# Reading a nanobody interface through its mutations

The starting design is a 124-residue nanobody that sits against the N-terminal segment and nearby helices and loops of its target, L-threonylcarbamoyladenylate synthase from an unclassified Candidatus Kentron.

Target: MIVSSLPVAGESPKTIDFASKVIREGGFVIIPTDTTYAIAADATNEQAVRAVIGLKGRSASKAMSIIVSGYDEIERYADPNDRTRRIIRSLLPGPVTLLLPVNQDCTSLVCADKTVGIRIPKSEFCTALAKQTGVPLTATSANASGQPDTYILRDAIEQLGALGTQIAFAVDGGELPLHRPSTIIDLCGDESGYDRPRIVREGALSMEELMKKIDEC

Starting nanobody: EVQLVESGGGLVQPGGSLRLSCAASGRTIRTFISGWYRQAPGKGRELVAGISRDGDFTGYADSVKGRFTISRDNAKNTLYLQMNSLRPEDTAVYYCAFYGRLEDTTDGVPYTYWGQGTLVTVSS

Modelled complex:
């Protein structure tokens, strides 16, 4: 795989351009996020999504999360109510994955279940890449099945081993500072009209910080 | 199908130069992101250099930056590695690799096309 290092500060337009080309052509890129290193592909491309699932060895578990470039794109994939929209704006960008009810007009595999995972990472690189690509990006962790998440690109490449030779490009963002995965919160509600947020996983955003932000909505 | 044949390996003294070639057949080289890997005895394959489909983006391992240059000739359907200022630690079997596209899958996972390799020995 080709590797490109991000600068400590400033822009990386050639790296974003190349990553965008790889993704638009149905390829994969290992990218830094605000939490873990992730495998990014075109989330609207069925073959690419199936290939990411196959690369990770995923069985029939929960839906794959996506990175969007901003709030405007969330409603193409999800159907939040007004309170949920306020919660979204309080938590994103941030080290949080929001499980939302799918938009019924969405035909992507990421909408194949009744829920979709949405991210806007606190990362200028992720935002710029998603915007440049013009499609949402897959956001699965760049790790081997059953192994810890990765926060250094070398660890991601080592964990993937021979499977990593199938990934054409990687972006080295250095050591990711949080050393925790995203906090996952379910905002879908249920058939009984329950609308209270449910914590699926406490990660980089603590339960205390999460509840404080939600209570302000 | 895609077949890749490397050539240009051999014995060279430290500080010498070699140019490796990877002749592709079956499909045009512009279809693929491509690169060079090497494998020293008792080690895994490591990346050496890579090049984009358009040729406008290249990447190198830190150990070869400034000494090696990846290039290609679309008319000859050939990928190249120019290796200058060779060192004993560059001794390895060198492989070209073409990253499969979405139509190049086994069980939904894209596979990479590999050549058979060419040996480079850097020794006094």
């Amino acid at each position: 795989m080709i590797v490109s290092s991000l600068p400590v500060a400033g822009e990386s337009p050639k790296t974003i351009d190349f990553a965008s080309k790889v993704i638009r052509e149905g390829g994969f890129v290992i990218i830094p996020t605000d939490t873990t290193y992730a495998i990014a592909a075109d989330a609207t491309n069925e073959q690419a999504v199936r290939a990411v699932i196959g690369l990770k060895g995923r069985s029939a578990s929960k839906a794959m999360s996506i990175i969007v470039s901003g709030y405007d794109e969330i409603e193409r994939y999800a159907d939040p109510n007004d309170r949920t929209r306020r919660i979204i704006r309080s938590l994103l960008p941030g080290p949080v994955t929001l499980l939302l009810p799918v938009n019924q007009d969405c035909t992507s595999l990421v909408c194949a279940d009744k829920t979709v995972g949405i991210r806007i990472p606190k990362s200028e690189f992720c935002t710029a890449l998603a915007k440049q690509t013009g499609v949402p990006l897959t956001a699965t962790s760049a790790n081997a099945s059953g192994q810890p998440d990765t926060y250094i690109l070398r660890d991601a490449i080592e964990q993937l081993g021979a499977l990593g030779t199938q990934i054409a490009f990687a972006v080295d963002g250095g050591e990711l500072p949080l050393h925790r995965p995203s906090t996952i919160i379910d905002l879908c509600g249920d058939e009984s009209g329950y609308d209270r947020p449910r914590i699926v996983r406490e990660g980089a955003l603590s339960m205390e910080e999460l509840m404080k932000k939600i209570d302000e909505c | 199908e895609v077949q890749l044949v490397e050539s240009g390996g051999g014995l060279v003294q430290p500080g010498g130069s070699l140019r490796l070639s990877c002749a592709a057949s079956g499909r045009t080289i512009r279809t693929f992101i491509s690169g060079w890997y090497r494998q020293a005895p008792g080690k895994g394959r490591e990346l050496v250099a890579g090049i984009s489909r358009d040729g406008d983006f290249t990447g190198y391992a830190d150990s070869v930056k400034g000494r090696f240059t990846i290039s290609r000739d679309n008319a000859k359907n050939t990928l190249y590695l120019q290796m200058n200022s060779l060192r004993p630690e560059d001794t390895a079997v060198y492989y070209c690799a073409f990253y499969g596209r979405l139509e190049d899958t086994t069980d939904g996972v894209p596979y990479t096309y590999w050549g058979q390799g060419t040996l480079v020995t850097v020794s006094s």

Numbering runs sequentially along each chain, not by an antibody scheme. In CDR2, the nanobody's F57 lies against target residues including I2, F18 and F169, while its R53 forms a salt bridge with target E25. CDR3 reaches target G26, F28, Q47 and the stretch from T165 to A168, and framework Y37 hydrogen-bonds to the backbone of target M1. Every structure and change in binding here is predicted, not measured.

## 1. L102P

Problem: In CDR3, L102 rests against target G26 and Q47. What happens with proline there?

Solution: The mutation is computed to be unfavorable, and the parent stays. No reliable pose emerges, but proline may lack leucine's reach or constrain the loop.

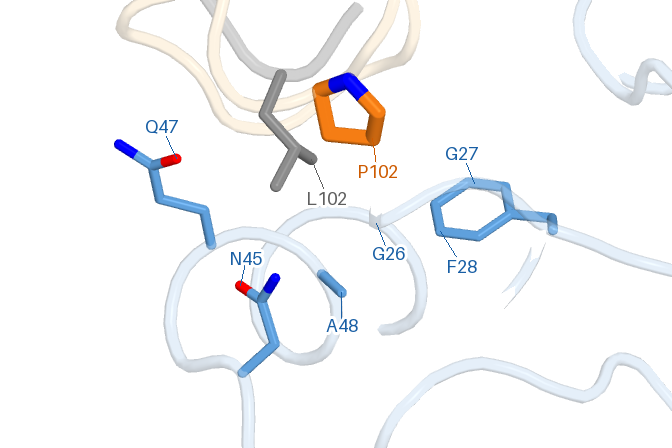
L102P, with the old side chain gray, the new one orange, and target residues including G26, Q47 and A48 blue. The close-ups each come from a single predicted structure, whose polar contacts are dashed; a bond that most other predictions lack is treated as absent in the text.

## 2. Y111K

Problem: Y111, also in CDR3, has no consistent contact with the target. Does a change to lysine matter?

Solution: The modelled interaction gets stronger, and this mutant becomes the parent. K111 makes no lasting contact either, although the nanobody's L102 gains target A48. The effect may be indirect, through the loop's shape.

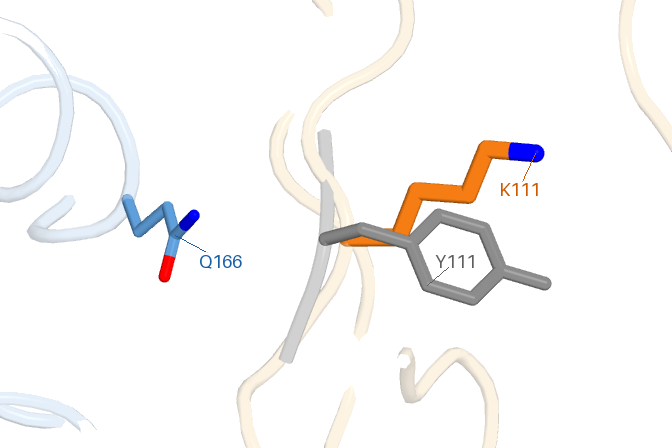
Y111K, shown with target Q166.

## 3. L102I

Problem: The nanobody's L102 now touches target G26, Q47 and A48, and its backbone hydrogen-bonds to Q47. How does its isomer isoleucine compare?

Solution: The swap is computed to be unfavorable. I102 keeps only a contact with Q47, without the hydrogen bond, and the nanobody's V109 and P110 lose target L55 and A51, respectively. Branching next to the backbone probably fits this surface less well.

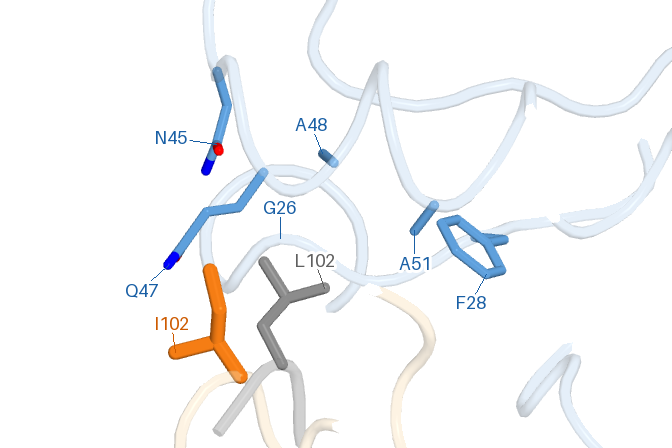
L102I beside target G26, Q47, A48 and A51.

## 4. Y99L

Problem: Y99 in CDR3 touches target M1 and T165 through A168, and hydrogen-bonds to the M1 backbone. What does leucine do here?

Solution: The modelled interaction gets much stronger, giving a new parent. L99 touches just target Q166 and A168, and the nanobody's V109 and P110 also lose contacts. Those losses do not explain the gain; perhaps leucine sits more comfortably than a ring.

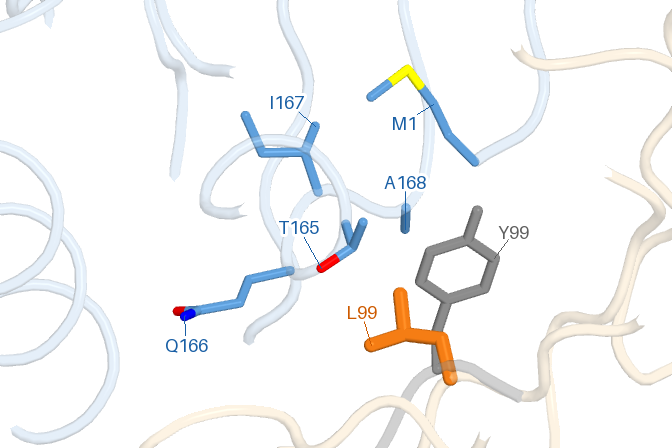
Y99L beside target M1 and T165 through A168.

## 5. I33F

Problem: I33 in CDR1 lies against target I2 and A168. How does the larger phenylalanine fare?

Solution: It is computed to be strongly unfavorable. F33 adds target M1, and neighboring F32 gains target V22, E25 and G27. However, framework Y37 loses its hydrogen bond to target M1, and framework L47 loses target V3. The ring may displace the target's N-terminus from the framework.

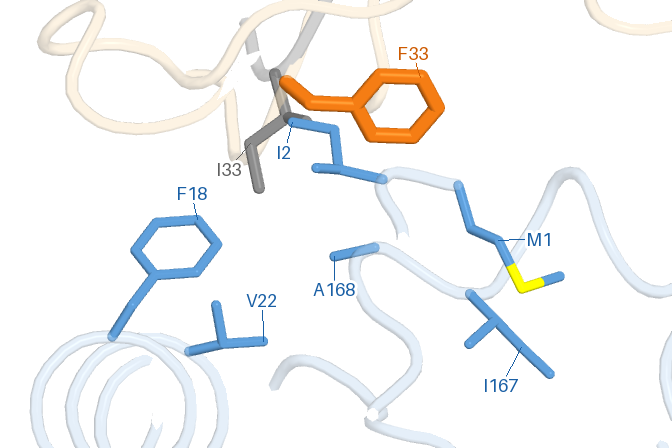
I33F with target M1, I2, F18 and A168.

## 6. G59T

Problem: G59 in CDR2 only grazes target I2 and V3. What follows when threonine supplies a side chain?

Solution: The modelled interaction gets much weaker, and the mutant cannot be placed with confidence. There may be no room for a side chain beside this target strand.

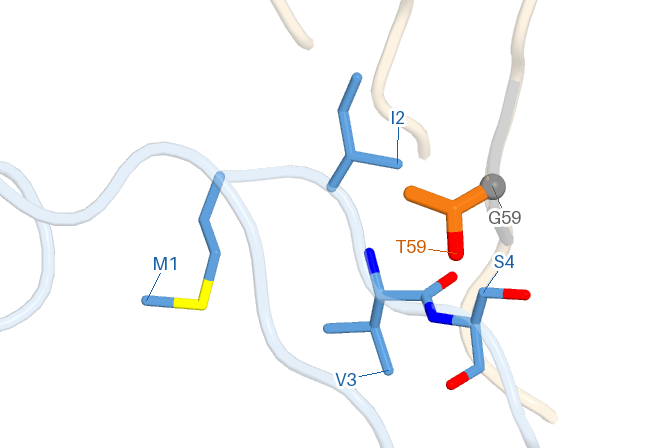
G59T laid onto the parent's pose, with target M1 through S4.

## 7. E103R

Problem: E103 in CDR3 brushes target E25 and Q47. What if arginine reverses its charge?

Solution: The reversal is computed to be favorable and is carried forward. R103 only skims target Q47, while the nanobody's P110 gains target Q166. No new salt bridge appears, so relief of repulsion from target E25 is a plausible reason.

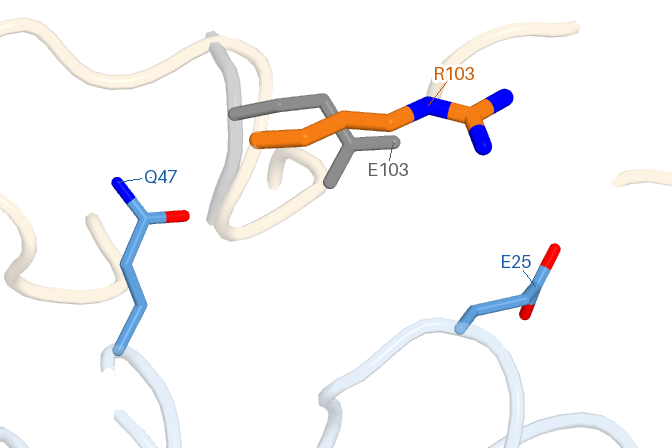
E103R near target E25 and Q47.

## 8. L102F

Problem: The parent's L102 still meets target G26, Q47 and A48. What does a phenylalanine ring change?

Solution: The modelled interaction weakens. F102 touches target E25 and G26 but leaves Q47 and A48, and the nanobody's P110 loses target F28. The ring seems unable to sit where leucine does.

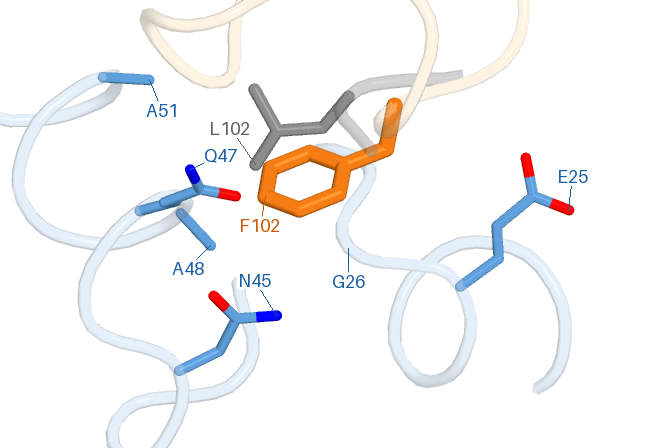
L102F among target E25, G26, Q47 and A48.

## 9. L99F

Problem: In this parent, L99 leans on target A168. How does phenylalanine, tyrosine's ring without the hydroxyl, compare?

Solution: The computed effect is strongly unfavorable, even though F99 reaches target M1 and T165 as well as A168. Both aromatics trail leucine, which suggests that the ring itself fits poorly.

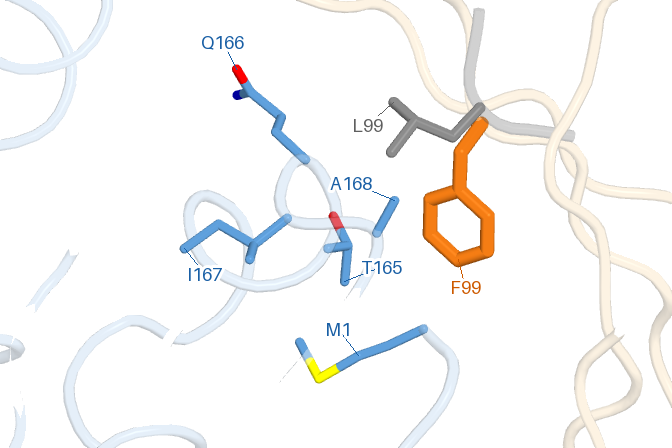
L99F with target M1, T165 and A168.

## 10. L99V

Problem: Suppose the nanobody's L99, against target A168, shrinks to valine. Which way does the prediction move?

Solution: The modelled interaction becomes far weaker, with no dependable pose. Valine may be too short, or branch too early, to fill leucine's space.

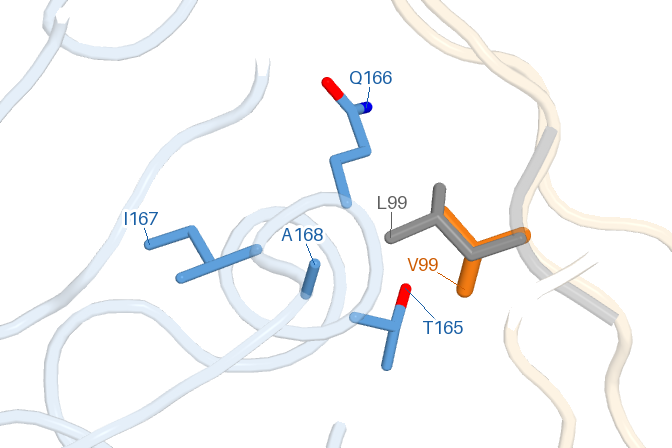
L99V beside target T165 through A168.

## 11. S52R

Problem: The small S52 in CDR2 sits against target F18. What happens with arginine?

Solution: This mutation is computed to be highly unfavorable, and its pose is uncertain. A long, charged side chain probably crowds a largely hydrophobic patch.

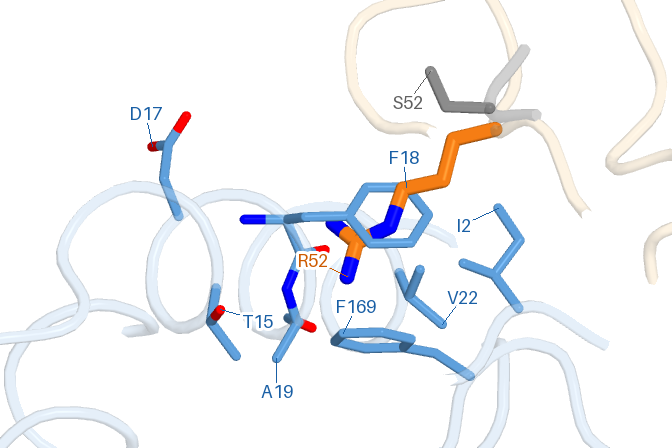
S52R laid onto the parent's pose, with target I2, F18, V22 and F169.

## 12. F57N

Problem: The nanobody's F57 spans target I2, S4, K14, T15, F18 and F169. How does the polar asparagine fare there?

Solution: A much weaker modelled interaction results, without a settled pose. Asparagine presumably cannot replace the ring's broad nonpolar surface.

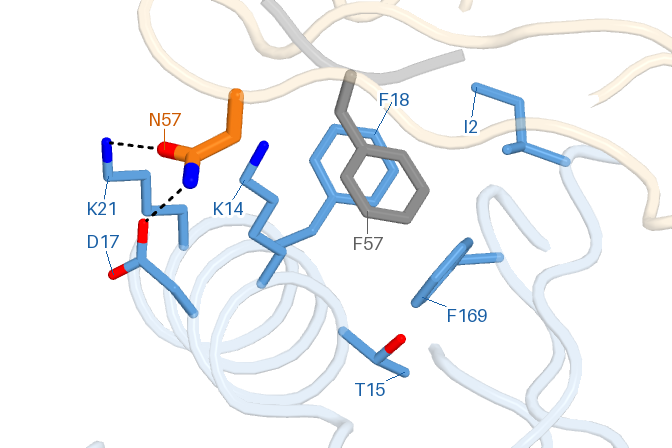
F57N among target I2, K14, T15, F18 and F169.

## 13. L102Y

Problem: Tyrosine offers both a ring and a hydroxyl. What does it do in place of the nanobody's L102, against target G26, Q47 and A48?

Solution: The mutation is computed to be unfavorable. Y102 touches target E25 through F28 and A168, and hydrogen-bonds to the backbones of Q166 and A168. The nanobody's T106 gains a backbone hydrogen bond to target Q47, but its P110 loses target F28 and Q166. The new bonds apparently do not repay leaving leucine's site and dislodging P110.

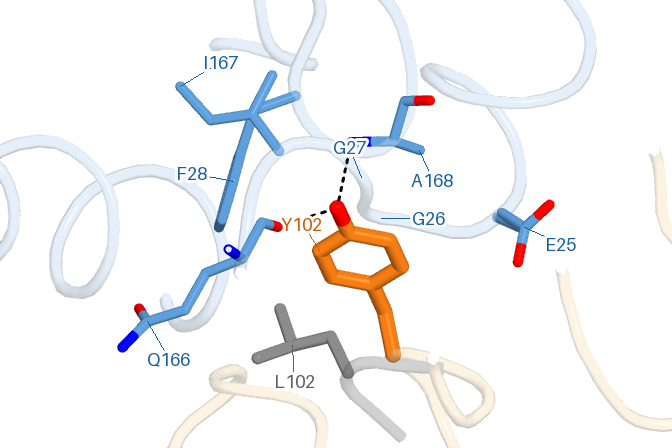
L102Y with target E25 through F28 and Q166 through A168.

## 14. L99I

Problem: Isoleucine matches leucine in size. What if it replaces the nanobody's L99 against target A168?

Solution: The modelled interaction gets much weaker. I99 makes only glancing contact with target M1, T165, I167 and A168, and the nanobody's I33 loses A168. Together with valine, this suggests that branching next to the backbone is poorly tolerated.

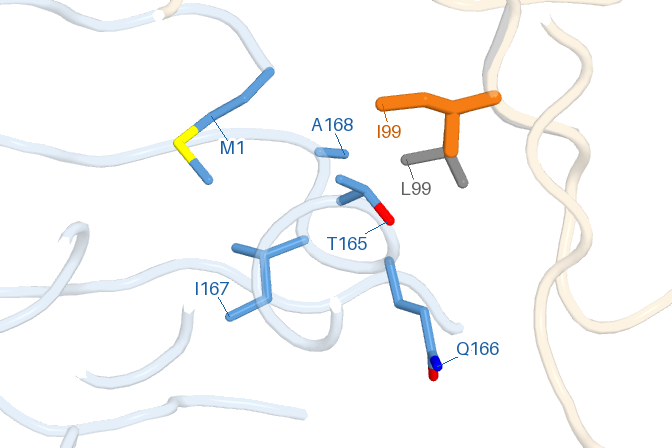
L99I near target M1, T165, I167 and A168.

## 15. I51L

Problem: I51 in CDR2 has only faint contact with target I2. Does switching to leucine matter?

Solution: The switch is computed to be strongly unfavorable, and no trustworthy pose emerges. So faint a contact does not explain this; I51 may help support CDR2.

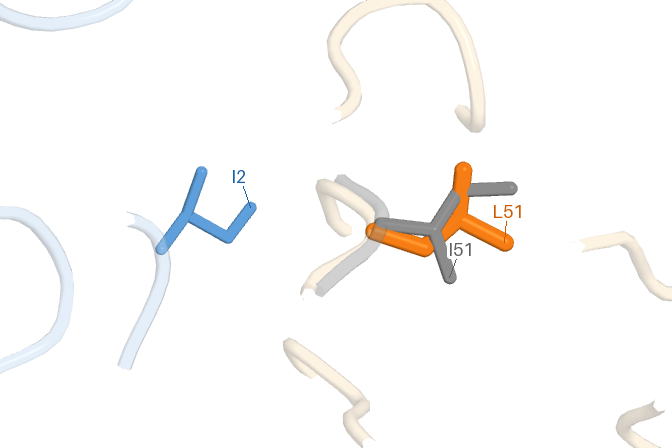
I51L laid onto the parent's pose, with target I2.

## 16. F57A

Problem: Alanine trims the nanobody's F57, which covers target I2, F18, F169 and their neighbors, to a methyl group. What follows?

Solution: The modelled interaction weakens greatly, and the pose is unresolved. As with asparagine, lost hydrophobic packing is the likely cause.

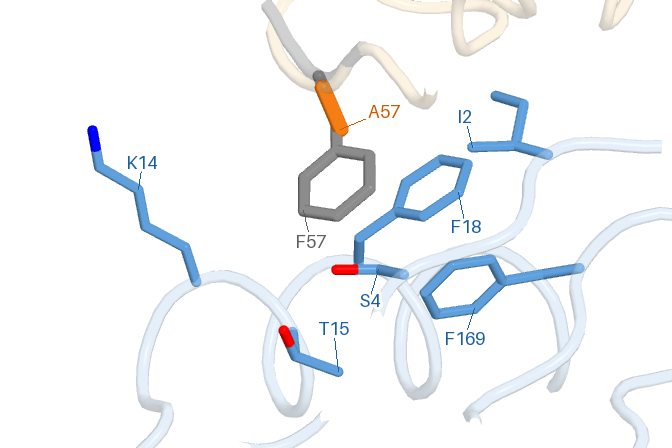
F57A laid onto the parent's pose, with target I2, S4, K14, T15, F18 and F169.

## What this target wants from a binder

The best design carries Y111K, Y99L and E103R. Its interface is confidently predicted, and its modelled interaction is much stronger than the starting design's.

Final nanobody: EVQLVESGGGLVQPGGSLRLSCAASGRTIRTFISGWYRQAPGKGRELVAGISRDGDFTGYADSVKGRFTISRDNAKNTLYLQMNSLRPEDTAVYYCAFLGRLRDTTDGVPKTYWGQGTLVTVSS

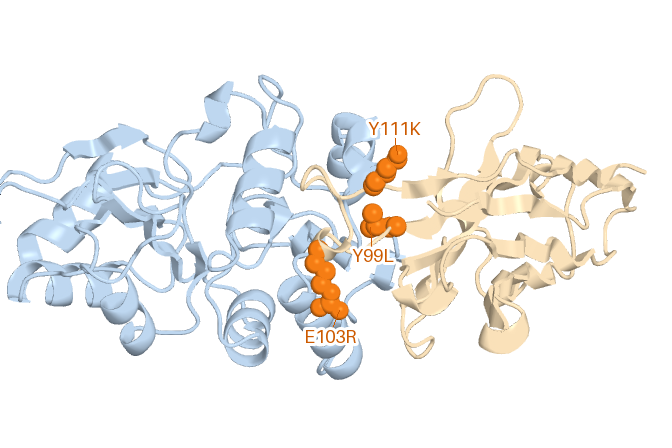
The final complex, with the target pale blue, the nanobody pale orange and the mutated side chains as orange spheres.

The predictions favor a large nonpolar ring at nanobody position 57, covering target I2, F18 and F169, with small residues at 52 and 59 and isoleucine at 33 and 51. In CDR3 they favor leucine at 99, against target A168, and at 102, against target G26, Q47 and A48. At the margins, they prefer lysine to tyrosine at 111 and arginine to glutamate at 103.

The final model also has salt bridges from nanobody R53 and D56 to target E25 and K21, and hydrogen bonds from nanobody Y37 and T112 to the backbones of target M1 and T165, though no mutant tests these directly.

The predictions argue against aromatic or beta-branched residues at 99 and 102, proline at 102, added bulk at 33, 52 or 59, and removing the ring at 57. On this surface, side-chain shape appears to matter more than extra contacts.